Reshaping a nanobody against a bacterial nucleoside diphosphate kinase

The starting design is a 118-residue nanobody that sets all three CDR loops against its target, a bacterial nucleoside diphosphate kinase.

Target: MERTLGILKPDCLRRRLMGKVINRLEDEGFAFVNGMIKHLTQKEAEGFYYVHKDRSFFDDLVEFMTSGPVFIMLLERENAIAKLREVIGATDPAQAAPGTIRREWAESKQNNLIHASDSLENAKFEIKYFFSNKSGS

Starting nanobody: QVQLVQSGGGLVQAGGSLRLSCAASVRDFSDYSLGWYRQAPGKQRELVADISRKGRTNYADSGKGRFTISRDNAKNTVYLQMNRLKPEDTAVYYCHADEGFFDGSGAWGQGTQVTVSS

Predicted structure:
Amino acid sequence: MERTLGILKPDCLRRRLMGKVINRLEDEGFAFVNGMIKHLTQKEAEGFYYVHKDRSFFDDLVEFMTSGPVFIMLLERENAIAKLREVIGATDPAQAAPGTIRREWAESKQNNLIHASDSLENAKFEIKYFFSNKSGS
Amino acid sequence: QVQLVQSGGGLVQAGGSLRLSCAASVRDFSDYSLGWYRQAPGKQRELVADISRKGRTNYADSGKGRFTISRDNAKNTVYLQMNRLKPEDTAVYYCHADEGFFDGSGAWGQGTQVTVSS
Repeated sequence: MERTLGILKPDCLRRRLMGKVINRLEDEGFAFVNGMIKHLTQKEAEGFYYVHKDRSFFDDLVEFMTSGPVFIMLLERENAIAKLREVIGATDPAQAAPGTIRREWAESKQNNLIHASDSLENAKFEIKYFFSNKSGS
Repeated sequence: QVQLVQSGGGLVQAGGSLRLSCAASVRDFSDYSLGWYRQAPGKQRELVADISRKGRTNYADSGKGRFTISRDNAKNTVYLQMNRLKPEDTAVYYCHADEGFFDGSGAWGQGTQVTVSS
């Protein structure tokens, strides 16, 4: 079993798509190991996206991710990292494969509903960032 | 699918200038963040400069003050003006178009050689 981090972004929660996305993830065999609804502070978003701190879009990304509540999910499945990215689809909804979450509901490249870890290394960092409590909590 | 076609580059003496161009085949170019990267032999590809869809710029220390990134949304083109070139600027330069708030997707140009002779 593999773990990955997903985040339902502020546009997803604002548009009341959270239930639809959760249903799709359960249908694809994901177990929800942990989760929280959280309004990220600026420092929390900056820390999560630290890899992009020197990018020209960094401030806009932080502003978006702090614009409302998010749902942070610790997910488990066989091949979870690759499968979650497959199910959510390409960043541009117009390029996302039919039947993916983004193709079906995302509004734009920026307002694209969900974040998913893109590698094992990044999944480990991202999970630790939000769920770094001791095992058993 | 975004296709990026690079032009410019070549051989120039130290202290000279070059302008690199990268044209995108896409309808919504203004929604992209664009960047220039370079890779010298035996080194990892590194960001040189990028420009957001809103026009904000960021520069790596190696080219700050000498390089200028700009975009022309009417021509679907991003530019890198490189002034006061040094031999250490010799590398293959790549343009990159980033989608959205960028979760690892995007497109690369094929690269163009810049060679700065002493």

Numbering runs sequentially along each chain, with no antibody scheme. CDR1 meets target K109 and Q110, CDR2 follows the target's surface from D54 to D60, and CDR3 reaches target F57, L61, R85, T91 and R102. Every structure and effect on binding here is computed, not measured. Mutations are always in the nanobody, and the parent is the best design so far.

1. Problem: Y32 rests on target K109, D50 pairs with target R55 and hydrogen-bonds to S56, and R53 touches target Q110. What follows from Y to D at position 32, D to S at 50 and R to Y at 53? Solution: The mutant ranks about level, so the parent stays. D32 pairs with target K109 and Y53 adds target D60, but D28 loses its salt bridge and S50 only packs on target S56. Gains and losses may cancel.

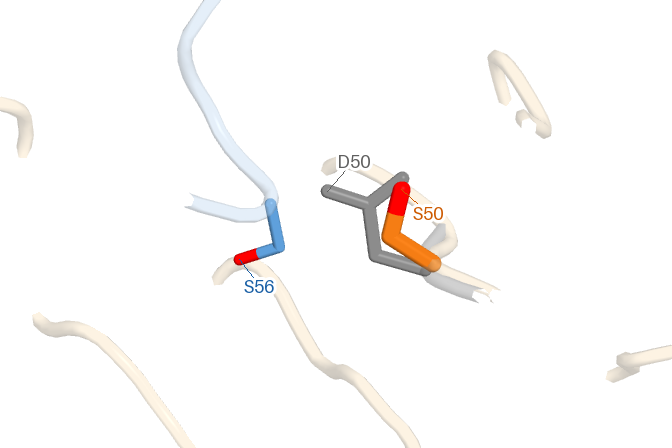
D to S at position 50 near target S56, with old side chains gray, new ones orange and target residues blue. Each close-up shows one of several predicted models, with close polar atoms joined by dashes; the discussion ignores those that don't recur across predictions.

2. Problem: In CDR3, D103 forms a salt bridge with target R102 and hydrogen bonds with target R85 and T91. What does D to W at position 103 do? Solution: It ranks worse, with no dependable pose. A bulky, neutral ring probably suits this positively charged spot poorly.

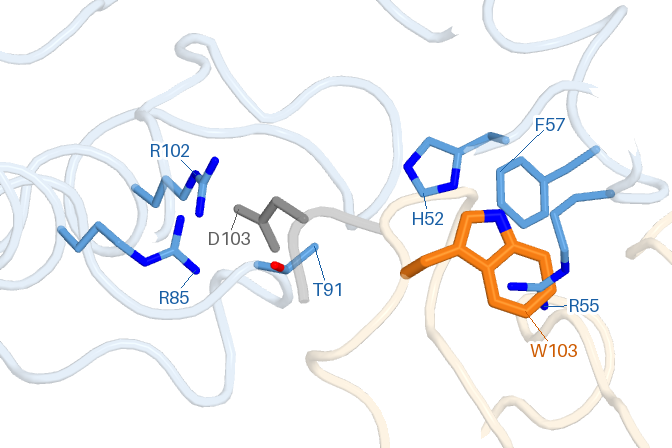
D to W at position 103, overlaid on the parent's pose near target R85, T91 and R102.

3. Problem: In CDR2, D50 pairs with target R55, and R56 with target D59. How do D to N at position 50 and R to L at 56 fare? Solution: The modelled interface deteriorates, and the nanobody's placement becomes uncertain. Removing two charge pairs at once is a plausible cause, though neither mutation is isolated.

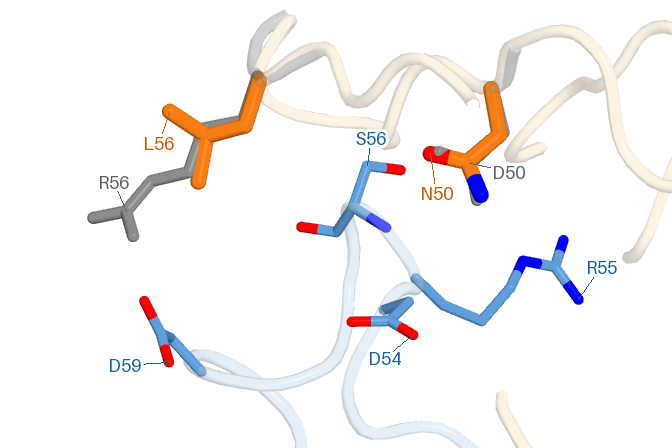
D to N at position 50 and R to L at 56, overlaid on the parent's pose near target R55, S56 and D59.

4. Problem: D103 sits against target R85, T91 and R102. What about D to Y at position 103? Solution: This mutant ranks worse and has no reliable pose. Tyrosine can hydrogen-bond, but like tryptophan it is large and uncharged, suggesting that a small acid fits better.

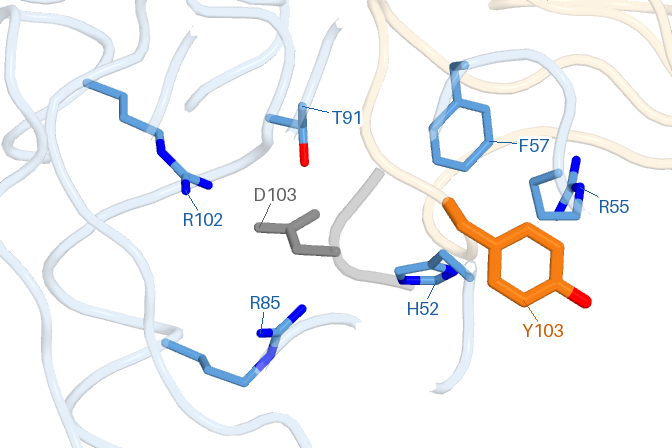
D to Y at position 103, overlaid on the parent's pose near target R85, T91 and R102.

5. Problem: S52 hydrogen-bonds through backbone to target S56, and both S52 and F102 lean on target F57. What comes of S to G at position 52 and F to L at 102? Solution: The ranking worsens, and no convincing pose emerges. Both side chains shrink, which may leave target F57 poorly covered.

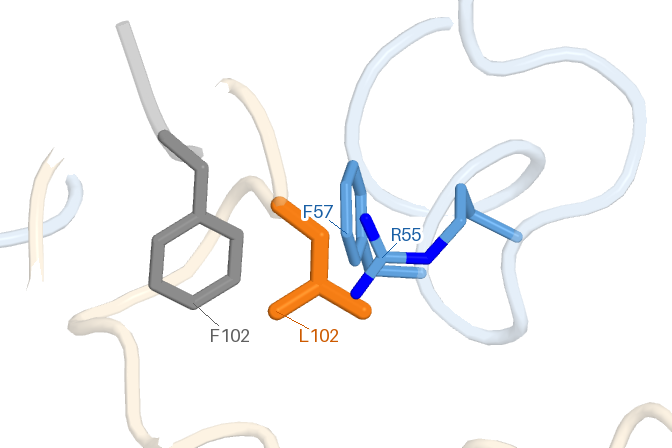
F to L at position 102, overlaid on the parent's pose near target R55 and F57.

6. Problem: D28 pairs with target K109 while lying near target D92, Y32 rests on that same lysine, and S105 grazes target T91. What happens with D to R at position 28, Y to Q at 32 and S to H at 105? Solution: The mutant ranks worse and cannot be placed with confidence. R28 might repel target K109, but any of the three could be responsible.

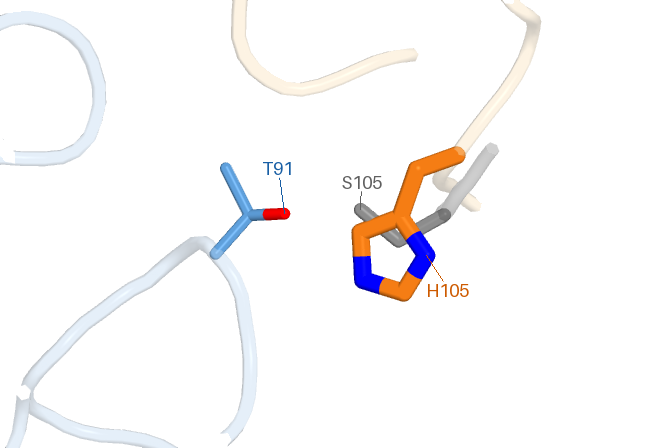
S to H at position 105, overlaid on the parent's pose near target T91.

7. Problem: E99 in CDR3 packs against target T91. What is the effect of E to L at position 99? Solution: The modelled interface deteriorates, leaving the pose in doubt. That lone packing contact does not explain why.

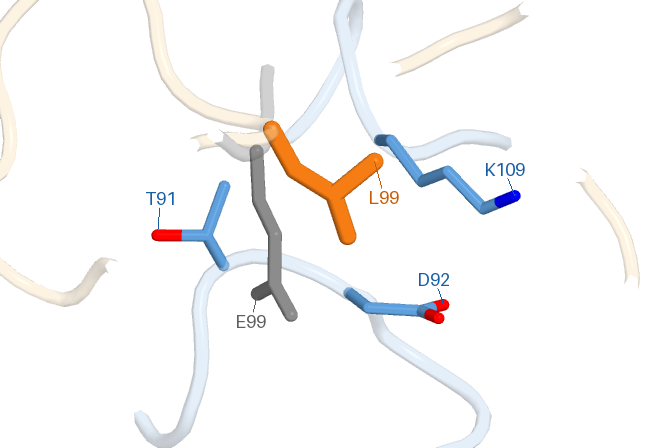
E to L at position 99 near target T91, D92 and K109.

8. Problem: S33 in CDR1 only brushes target F57. What does S to T at position 33 change? Solution: The mutant ranks better and becomes the parent. T33 now packs against target F57, so the extra methyl group probably fills a small gap beside the ring.

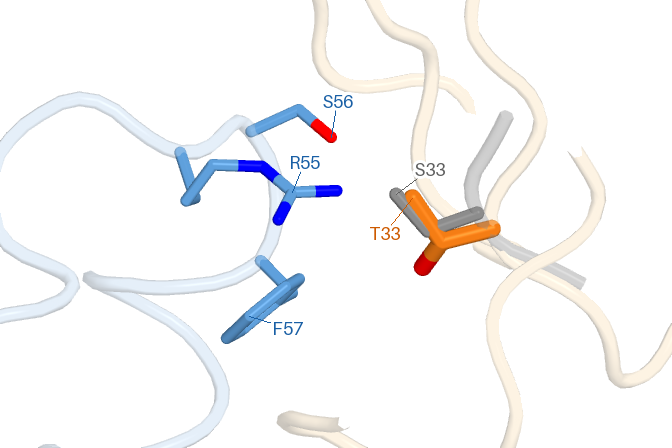
S to T at position 33 near target R55, S56 and F57.

9. Problem: In this parent, N58 lies against target S56. How does N to S at position 58 compare? Solution: The ranking holds steady, and the parent is kept. S58 retains that contact and hydrogen-bonds to the backbone of target D54, apparently adding little.

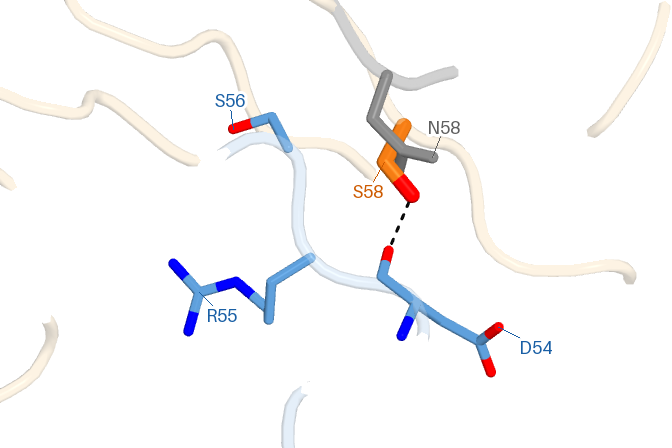
N to S at position 58 near target D54, R55 and S56.

10. Problem: Y32 and E99 touch target K109, while R56 now pairs with target D59 and D60. Where do Y to E at position 32, R to Y at 56 and E to D at 99 lead? Solution: The mutant ranks worse. The pose shifts, E32 pairs with target K109, and D99 gains a backbone hydrogen bond with target T91. Y56, however, only skims target S56, and D98 loses its salt bridge to target R55. These losses may outweigh the gains, even with R53 now reaching target D60.

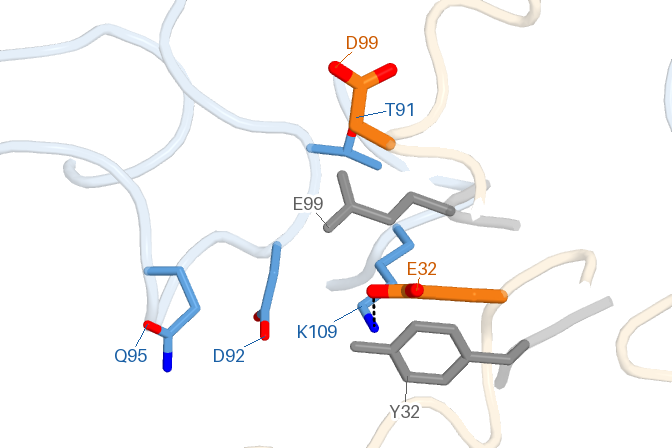
E to D at position 99 and Y to E at 32 near target T91, D92 and K109.

11. Problem: D50 holds target R55 and S56. F101 contacts target F57, D60, L61, F64 and Q110, and F102 contacts target Y49, H52, F57 and L61. What results from D to N at position 50, F to L at 101 and F to M at 102? Solution: It ranks far worse, without a trustworthy pose. Losing two rings from a largely hydrophobic patch, plus a charge pair, is the likely reason.

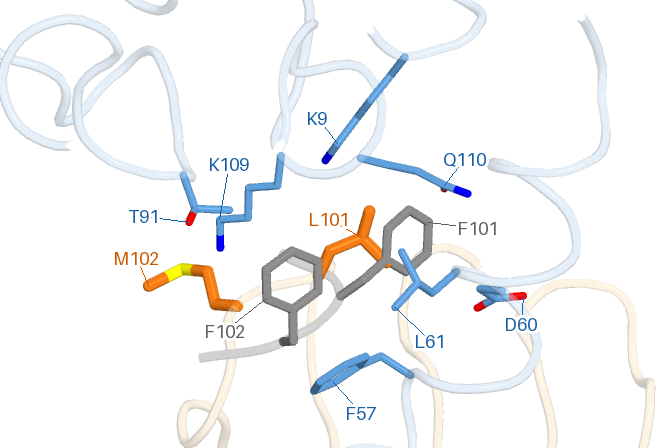
F to L at position 101 and F to M at 102 near target F57, D60, L61 and Q110.

12. Problem: R56 pairs with target D59 and D60, and N58 touches target S56. How do R to K at position 56 and N to A at 58 play out? Solution: The modelled interface improves, and both mutations carry forward. K56 keeps the bridge to target D60 and A58 packs on target R55 and S56, although F102 loses target Y49 and L61. Slimmer side chains may let CDR2 settle more comfortably, but the credit cannot be divided.

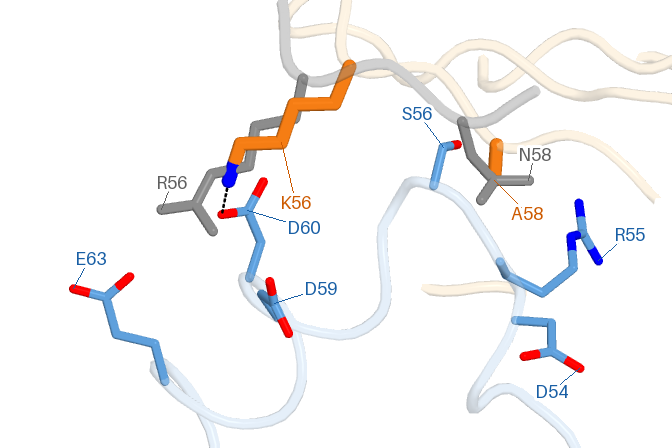
N to A at position 58 and R to K at 56 near target R55, S56, D59 and D60.

13. Problem: Y32 rests on target K109, G100 grazes target T91, K109 and Q110, and F102 lies against target H52 and F57. What about Y to H at position 32, G to A at 100 and F to V at 102? Solution: This one ranks worse. H32 hydrogen-bonds to target K109 and A100 still makes only glancing contact, while V102 has no lasting contact at all. Valine may be too short to replace the ring.

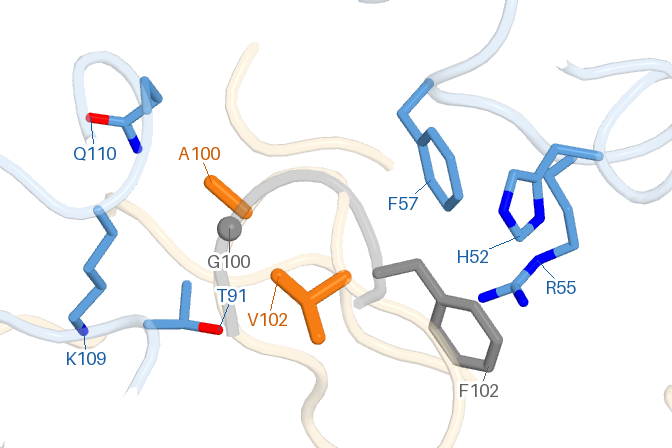
F to V at position 102 and G to A at 100 near target H52, F57, T91 and K109.

14. Problem: G104 makes no consistent contact with the target. What does G to D at position 104 do? Solution: The ranking is about unchanged, so the parent remains. D104 lands near the like-charged target D118 and D103 stops packing on target T91, perhaps offsetting F102's renewed contact with target Y49 and L61.

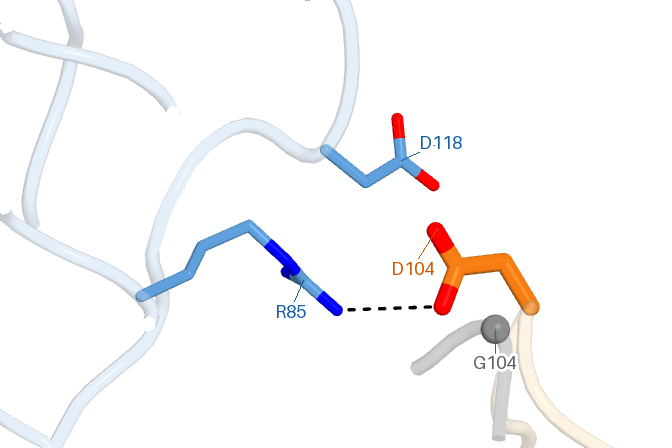
G to D at position 104 near target R85 and D118.

15. Problem: E99 touches target T91 and K109, close to the acidic target D92. F101 contacts target D60, L61, F64 and Q110, and G104 has no steady partner. How do E to P at position 99, F to Y at 101 and G to D at 104 fare? Solution: The mutant ranks better and takes over as parent. P99 keeps both contacts, Y101 packs on target F57, L61 and Q110, and D104 hydrogen-bonds to target T91, though D98 loses its bridge to target R55. Proline may shape the loop favorably, since leucine also removed the charge yet ranked worse. D104 made no difference alone, so the gain seems to need at least one companion mutation.

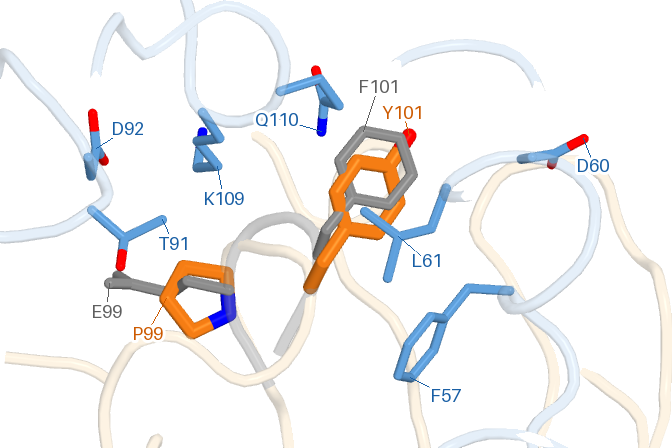
F to Y at position 101 and E to P at 99 near target F57, L61, T91 and K109.

This last mutant is the best overall. It carries T33, K56, A58, P99, Y101 and D104, ranks far better than the start, and has a confidently predicted interface.

Final nanobody: QVQLVQSGGGLVQAGGSLRLSCAASVRDFSDYTLGWYRQAPGKQRELVADISRKGKTAYADSGKGRFTISRDNAKNTVYLQMNRLKPEDTAVYYCHADPGYFDDSGAWGQGTQVTVSS

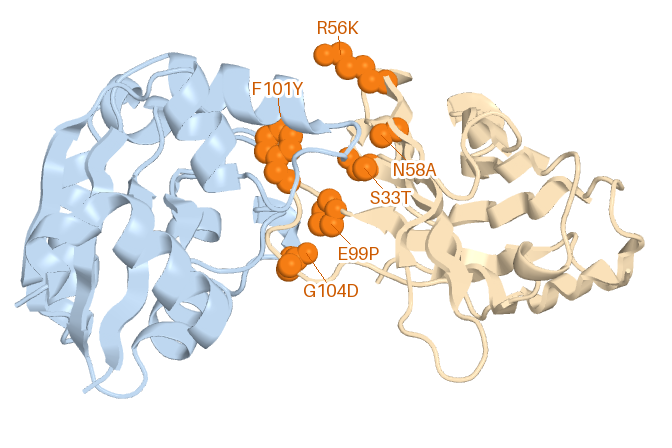
The final complex, with the target pale blue, the nanobody pale orange and side chains that differ from the start as orange spheres.

The predictions favor aromatic rings at nanobody positions 101 and 102 over the patch around target F57, with threonine at 33 alongside. They favor aspartate at 103, facing target R85 and R102, and a positive charge at 56, facing target D60. A small residue suits 58, and proline at 99 works in company with Y101 and D104. Nanobody D50 anchors target R55 and S56, though one combination tolerates serine there, while D28, D31 and Y32 surround target K109. The clearest things to avoid are large aromatics at 103 and leucine at 99. Mutants that give up the ring at 102 or the charge at 56 also rank worse, though always with other mutations present.